Substitutions in a minibinder against an HTH cro/C1-type domain-containing protein

The target is an HTH cro/C1-type domain-containing protein from Pseudomonadota.

Target sequence: MARRTVFTRQADGAVLRRIVRADGTVERKQHIPAKQWEIAAARAGTGLSQERFARLLGVSKRTLQEWEQGRKRPSGAARVLLKIAARQPEVLLKYAA

Starting binder: QPLEIEFDVEKFKNPKAMKQYMKEIAKQIKKEQASSGDIEARFEEVFEAIFFIFTEYSGGDDSDHYNEVMRPLRKYYEELQ

Predicted starting complex, target first:
């Protein structure tokens, strides 16, 4: 069996990512906190590129990238918009050029 | 419900192989979930994982592969609805 990447959601919303070799041994593990995963998941729900999603949120592309990598946390209005993107992306998509 | 998604790493070697692989995954999900209400939820889980993988592999920047892989896969998923 080929080398695989496996995603497993934890009870707290975090995601465990494993890279598994062909022989079944785990080559690498990565724990992705729920707050980090949710940012990328919200954008995935909209289907927008980083550039367009950042513009929609009123932040720089670099800021969004830092949020998705877990280096910074969203603030204020951005948290509200991220919740809308996650639950009702069609509402935000009306304003996406 | 646990997110449990498995990808063959060799299929990430280039955008063409990845695009074809995602079509195969979508067909398999549709086949396995044909009579349940779970197809949409399963696709969203898979699509979230794909977004994460491509963004991470591109150094956190989706500029190079978004239009070639991510956008067409989103369209393919929407056509299965």
């Amino acid at each position: 069996m080929a080398r695989r990447t496996v995603f497993t959601r934890q009870a707290d919303g975090a995601v465990l990512r494993r890279i598994v070799r062909a022989d079944g041994t785990v080559e690498r593990k990565q724990h992705i906190p729920a707050k980090q995963w949710e940012i990328a998941a919200a954008r995935a729900g909209t289907g927008l590129s980083q550039e367009r999603f950042a513009r929609l949120l009123g932040v720089s592309k670099r800021t969004l990238q830092e949020w998705e990598q877990g280096r910074k946390r969203p603030s204020g209005a951005a948290r509200v918009l991220l919740k809308i993107a996650a639950r009702q992306p069609e509402v935000l998509l009306k304003y996406a050029a | 419900q646990p997110l449990e998604i498995e990808f063959d790493v060799e299929k990430f070697k280039n955008p063409k192989a990845m695009k074809q692989y995602m079509k195969e995954i979508a067909k398999q999900i549709k086949k396995e979930q044909a009579s349940s209400g779970d197809i949409e939820a399963r696709f969203e889980e898979v699509f979230e994982a794909i977004f994460f993988i491509f963004t991470e592999y591109s150094g956190g920047d989706d500029s190079d592969h978004y239009n070639e892989v991510m956008r067409p896969l989103r369209k393919y998923y929407e056509e299965l609805q």

Nothing here was measured; all structures and outcomes are computed predictions.

After E48L/F52S, the binder is predicted to bind far more loosely than the reference, meaning the best design so far, which for now is the starting one. Both positions are on binder helix 3, where E48 rests against target A41 and F52 against target I32 and W37. The mutant cannot be placed reliably on the target, so there are no new contacts to read. Trading a large aromatic ring for serine plausibly empties a hydrophobic patch, but the two substitutions cannot be separated. Neither is kept.

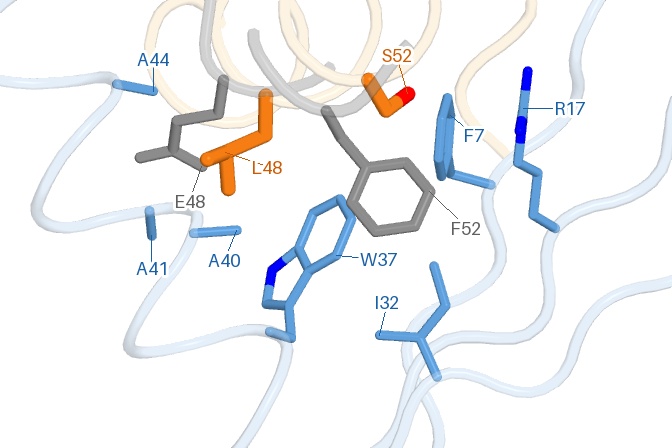
E48L/F52S near target I32, W37 and A41, with old side chains in gray, new ones in orange and target residues in blue. Dashes in these pictures mark polar contacts in a single prediction; a bond that most other predictions lack is treated as absent in the text.

E45F/D61V comes out as probably tighter than the reference in the prediction. Binder E45, on helix 3, has no lasting contact, whereas phenylalanine there lies against target F7, T8, R9, V15 and W37. In a binder loop, D61 gives up a salt bridge to target K61 and a hydrogen bond to target Q65, and the valine only grazes target Q50. The likely gain is the ring covering nonpolar surface that a glutamate suits poorly. Both substitutions go into the new reference.

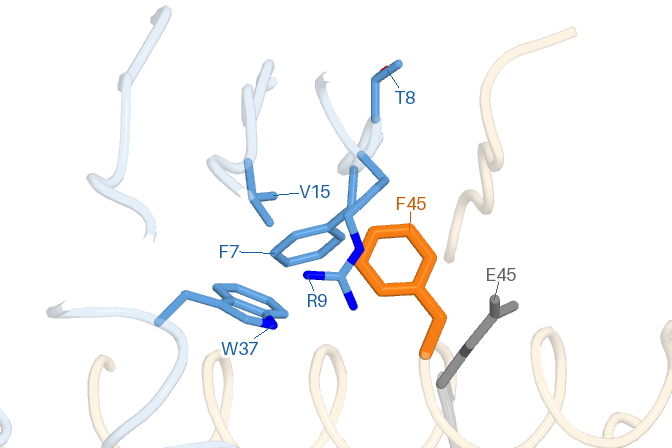
E45F with target F7, T8, R9, V15 and W37.

In the presence of F47W/E56D, both on helix 3, modelled binding appears essentially unaffected. Binder F47 has no stable contact in the reference, and tryptophan only brushes target A44 and G45. Aspartate at 56 keeps the glutamate's salt bridges to target R17 and R28, suggesting that a shorter acid serves those arginines about as well. The reference stays.

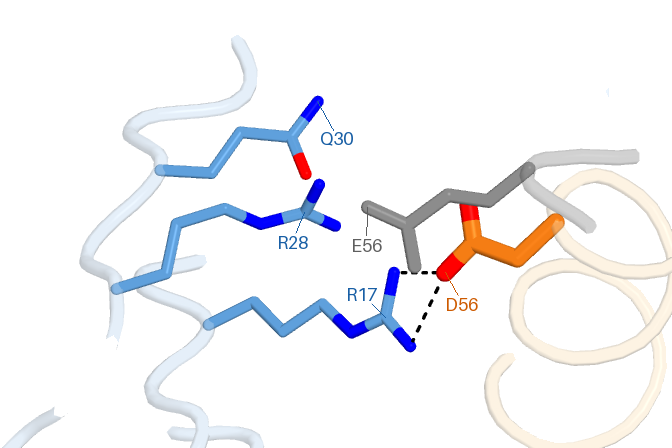
E56D with target R17, R28 and Q30.

After I5Y/E10R, the binder is expected to bind much as before. Position 5, on the binder's strand, makes a backbone hydrogen bond to target F7 with either side chain, as one would expect of strand pairing. On helix 1, arginine at 10 settles against target A2, where glutamate only skims target A2 and R3. That extra contact brings no evident benefit, and the pair is dropped.

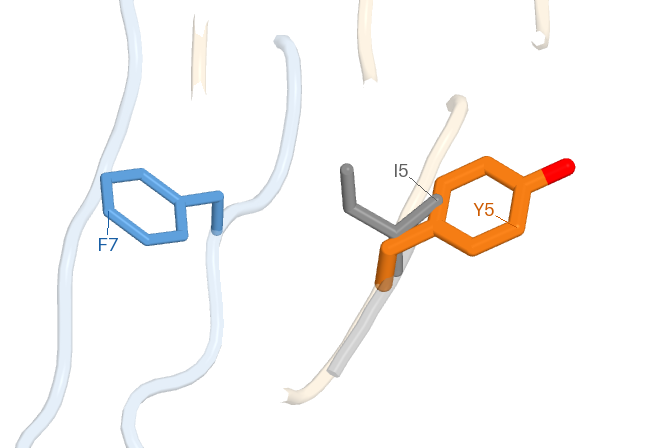
I5Y beside target F7.

For I5F/F45V, the prediction is much looser binding than the reference. Phenylalanine at 5 preserves the backbone bond to target F7. Valine at 45, however, hardly reaches target R9 and loses the ring's contacts with target F7, T8, V15 and W37. Since the similar tyrosine is tolerated at 5, the loss of binder F45 is the more likely cause. The reference keeps its ring.

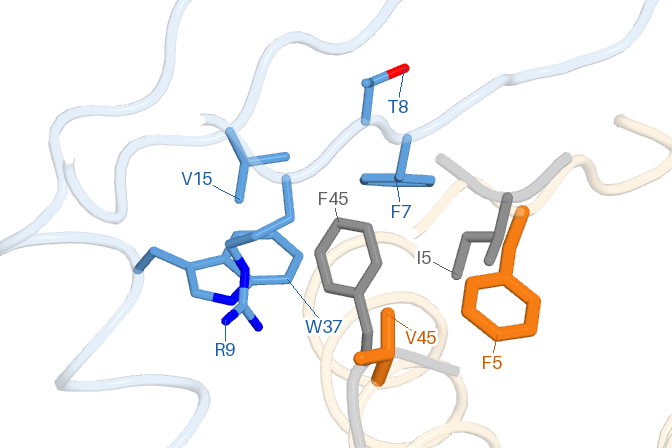
I5F/F45V with target F7, T8, R9, V15 and W37.

With I5T/E6N in the binder's strand, predicted binding appears about the same. Threonine maintains the backbone bond to target F7. Asparagine at 6 still lies against target V6 and replaces the salt bridge to target R4 with a hydrogen bond. A negative charge therefore seems optional here. Neither substitution is carried forward.

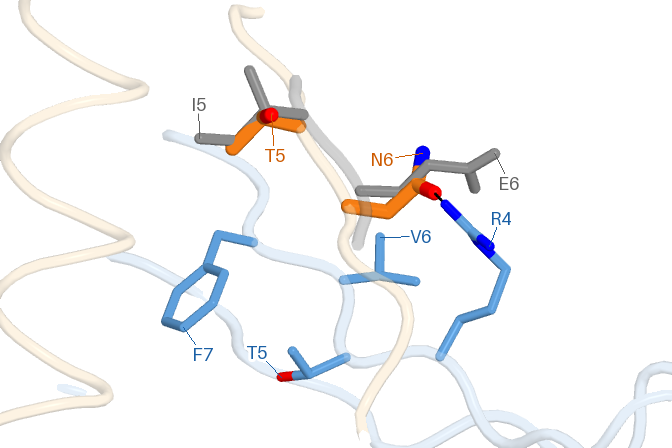
I5T/E6N along target R4, T5, V6 and F7.

After E6W/D62T, the binder is modelled as binding about as well as the reference. Tryptophan at 6 cannot form the salt bridge, but it lies against target R4 and V6, and a broad ring along an arginine may make up the difference. Binder loop residue 62 goes from a glancing contact with target Q50 to nothing persistent. The reference is unchanged.

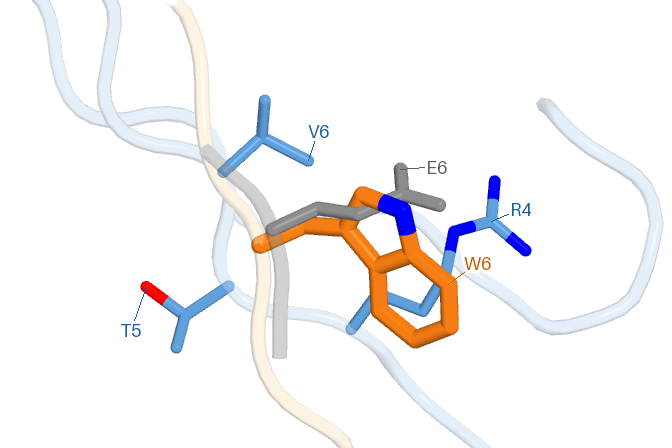
E6W with target R4, T5 and V6.

I5A/K13D is probably indistinguishable from the reference in predicted binding. Even alanine at 5 holds the backbone bond to target F7. On binder helix 1, K13 sits near the like charge of target R3, and aspartate removes that pairing without forming a lasting contact of its own. The repulsion may cost little to begin with. This mutant is set aside.

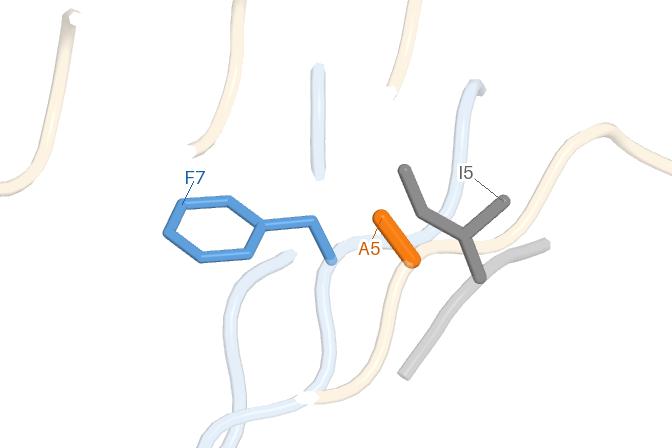
I5A beside target F7.

In the presence of E6T/V61Y, computed binding appears little changed. Threonine at 6 exchanges the salt bridge for packing against target R4 and still meets target V6. Tyrosine at loop position 61 skims target R43, L48 and S49 where valine skims target Q50, so the larger side chain apparently finds no firm seat. Neither is adopted.

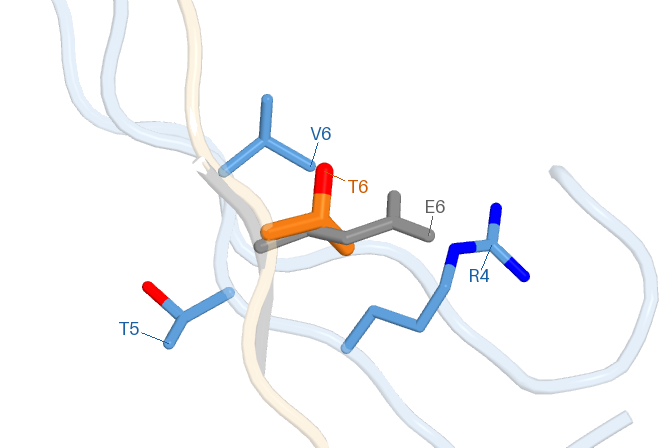
E6T with target R4, T5 and V6.

After I5V/M70L, the binder is predicted to bind more tightly. Valine at 5 retains the backbone bond to target F7 and now also packs against that residue, and the backbone of binder G59 gains a hydrogen bond to target Q65. Position 70, on helix 4, has no regular target contact as either methionine or leucine, so any effect from it would presumably be indirect. Valine suits a strand and may fit more neatly, but neither substitution can take the credit alone. This mutant becomes the reference.

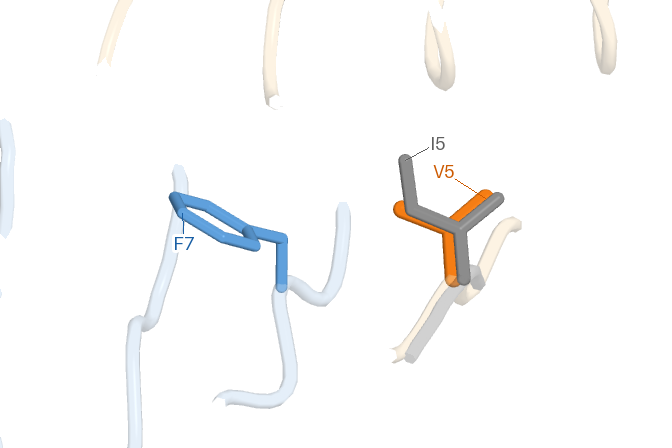
I5V beside target F7.

G60E/Y66M is probably tighter than that reference, going by the prediction. In the binder loop, G60 has a backbone hydrogen bond to target Q50, while glutamate makes no sustained contact. On helix 4, Y66 has lost the contacts it makes in the starting design, and methionine there reaches target S49. Binder F51 gains packing against target G47, and binder T55 against target E68, while hydrogen bonds from binder G59 and R74 disappear. The pair may let this end of the binder settle more closely, and both are carried forward.

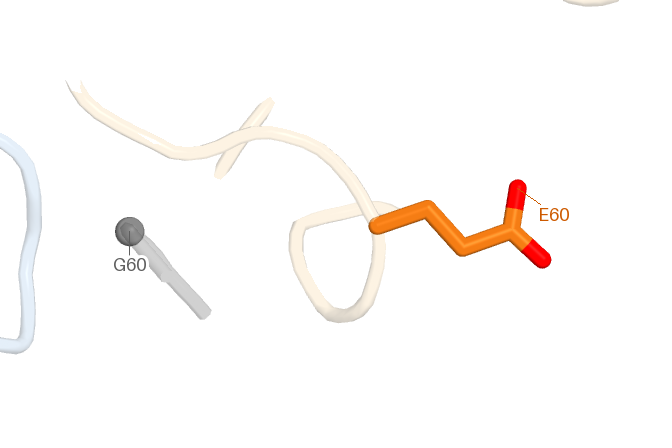
G60E, with the old binder laid onto the new pose and no target residue near enough to draw.

With A49M/F52N on helix 3, modelled binding appears greatly diminished. In the reference, binder A49 fits against target F7 and W37, and binder F52 against target F7, I32, W37 and A40. Methionine at 49 meets target F7 and V15 instead, and asparagine at 52 makes only faint contacts. The binder shifts, and its F45 and E48 lose their packing and hydrogen bond, respectively, with target W37. Crowding at 49 and a polar group in a hydrophobic site at 52 could both contribute. The pair is rejected.

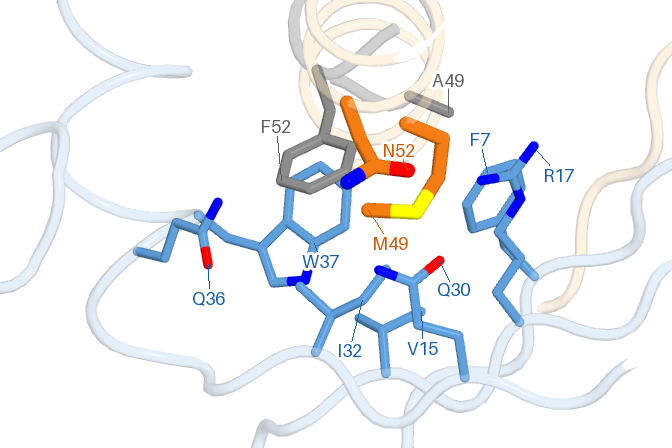
A49M/F52N with target F7, V15, R17, I32 and W37.

After F51P/F52W, the binder is expected to bind more loosely. Tryptophan at 52 reaches the same target residues as phenylalanine. Next door on helix 3, binder F51 covers target R43, A44 and G47, of which proline retains only A44, and binder T55 and M66 lose their packing too. Proline also lacks the backbone NH that a helix uses for hydrogen bonding, making it the likelier culprit, though tryptophan is not cleared. The reference stands.

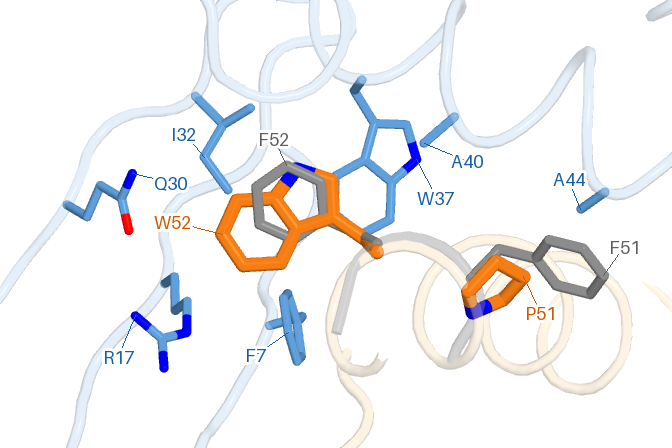
F51P/F52W with target F7, I32, W37, A40 and A44.

Q1N/F52I is predicted to be looser than the reference. Residue 1, at the binder's tip, has no settled contact either way. Isoleucine at 52 touches target W37, A40 and A41 but no longer target F7 or I32, and the contacts of binder T55 and M66 drop out again. Being hydrophobic seems insufficient here, perhaps because a branched chain lacks the ring's reach and flat face. Neither is kept.

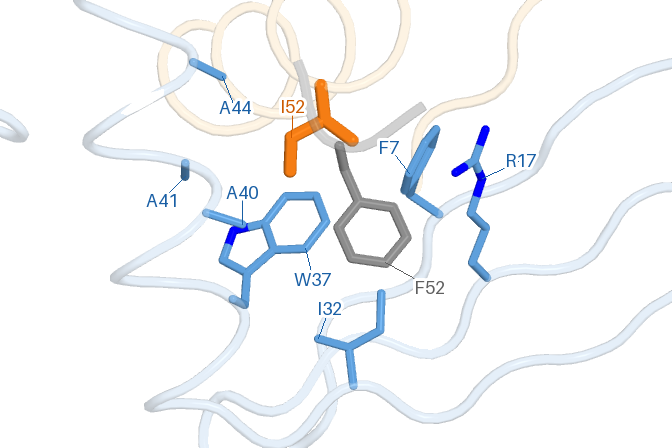
F52I with target F7, I32, W37, A40 and A41.

In the presence of F7L/E48Q, predicted binding appears largely unaffected. On the binder's strand, leucine at 7 keeps the backbone bond to target T5 but loses the ring's packing against target T5 and F7. Glutamine at 48 turns the salt bridge with target R9 into a hydrogen bond, while preserving the hydrogen bond to target W37 and packing against target W37 and A41. An amide seems able to stand in for the acid. The reference remains as it is.

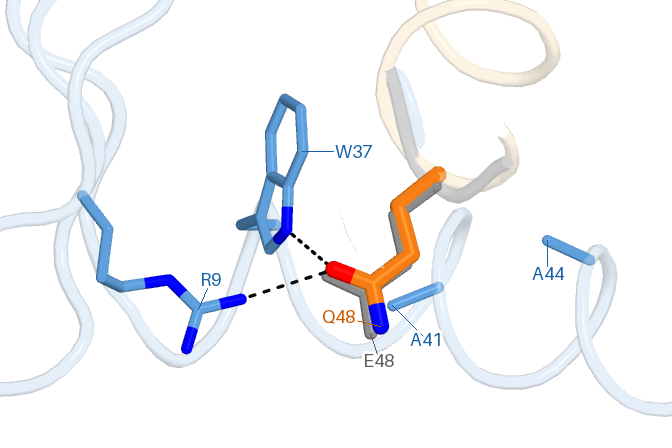
E48Q with target R9, W37, A41 and A44.

After Q1N/N67L, the binder is computed to bind more loosely. Position 1 again has no lasting contact. On helix 4, N67 only grazes target G47, whereas leucine lies against target G47 and L48. Meanwhile binder P2 and E4 lose packing with target T8, and binder M66 with target S49. Those losses may outweigh the local gain, though the contacts do not show why they occur. The mutant is dropped.

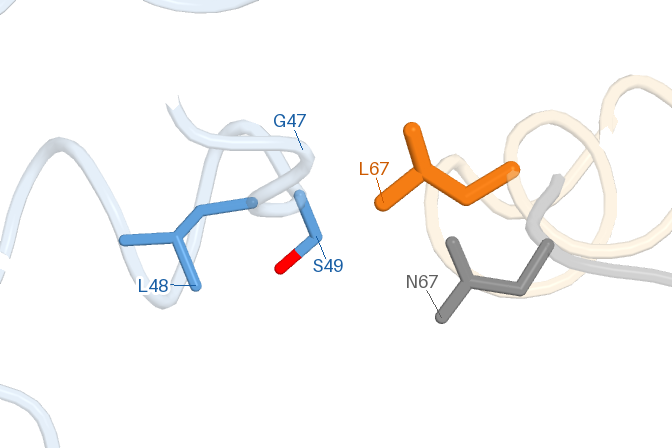
N67L with target G47, L48 and S49.

For L3E/E48I, the prediction points to looser binding than the reference. Binder loop residue 3 keeps its backbone bond to target R9. Isoleucine at 48 still sits against target W37 and A41, but it cannot supply the salt bridge to target R9 or the hydrogen bond to target W37. Binder F51, T55 and M66 also lose contacts, while F47 and I53 gain some. Given that glutamine is tolerated, polar bonding at 48 probably matters, although L3E may share the blame. Neither is retained.

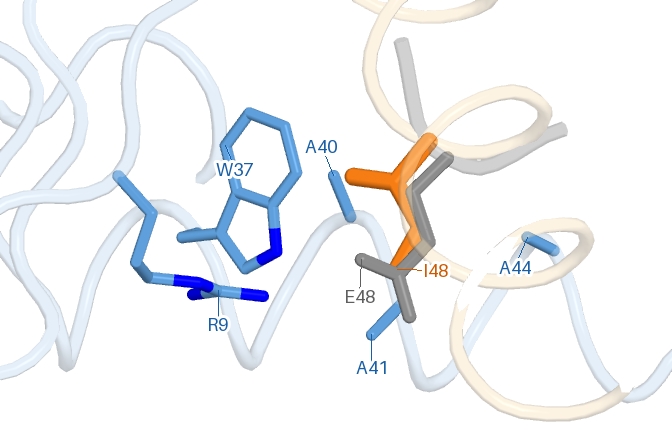
E48I with target R9, W37 and A41.

With A49G/F52I, modelled binding appears diminished. Glycine at 49 scarcely meets target F7 and W37, both of which alanine packs against, and it may also make helix 3 less stable. Isoleucine at 52 reaches target F7, W37 and A40 this time but again misses target I32. Binder F7 and V9 also lose their packing against target T5. Since F52I appears in another weakened mutant, the glycine's own cost is unclear. The reference holds.

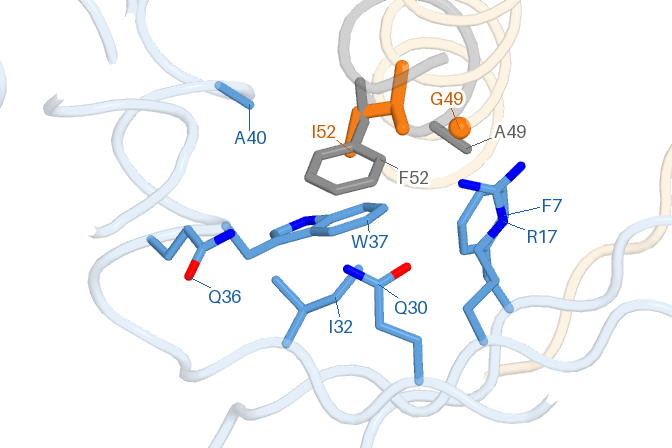
A49G/F52I with target F7, I32, W37 and A40.

After E4D/F52A, the binder is predicted to bind more loosely. On the binder's strand, aspartate at 4 keeps its hold on target T8 but loses the salt bridge to target R18 and the packing against target V6. Alanine at 52 retains only target W37 among the ring's partners. New contacts from binder F47, I53 and T55 apparently do not compensate, and either shortened side chain could contribute to the loss. The pair is not kept.

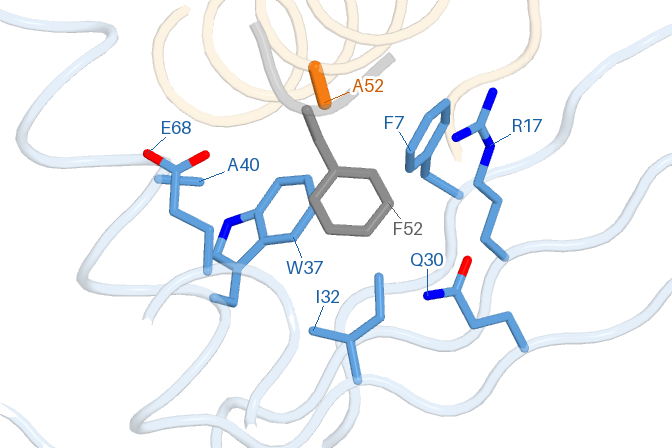
F52A with target F7, I32, W37 and A40.

The best design overall carries I5V/E45F/G60E/D61V/Y66M/M70L. It is predicted to bind far better than the starting binder, and its interface is modelled with confidence.

Final binder: QPLEVEFDVEKFKNPKAMKQYMKEIAKQIKKEQASSGDIEARFEFVFEAIFFIFTEYSGEVDSDHMNEVLRPLRKYYEELQ

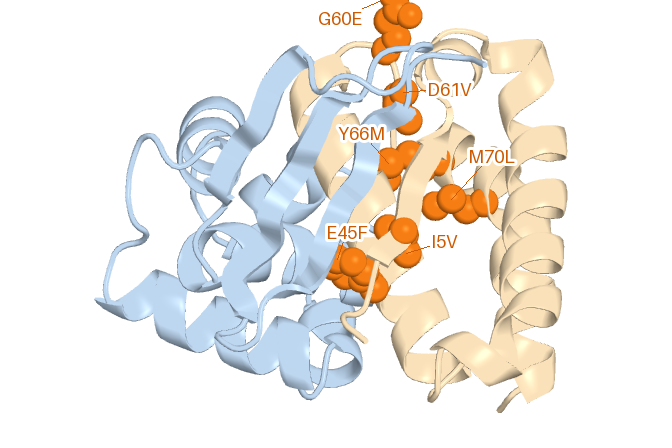
The whole final complex, with the target in pale blue, the binder in pale orange and side chains that differ from the start as orange spheres.

The predictions favor a binder that pairs with the target's strand through the backbone, with binder positions 3, 5, 7 and 9 bonding to target R9, F7, T5 and R3. Side chains along this stretch are fairly forgiving: position 6 accepts acidic, neutral polar and aromatic residues, and position 5 takes several sizes, with valine in the best design.

The demands seem stricter on binder helix 3, which covers the hydrophobic surface around target F7 and W37. The favored arrangement is phenylalanine at 45 and 52, a small alanine at 49, and phenylalanine at 51 against target R43, A44 and G47. Alongside these go a hydrogen-bonding glutamate or glutamine at 48 for target R9 and W37, and an acid at 56 for target R17 and R28. Binder M66, against target S49, belongs to the favored design along with E60, V61 and L70, though none is tested alone.

Bearing in mind that every substitution comes paired with another, the predictions argue against shrinking 45, putting a small, polar or branched residue at 52, or making 48 purely hydrophobic. They also advise caution over extra bulk at 49, leucine at 67, and proline or glycine within helix 3.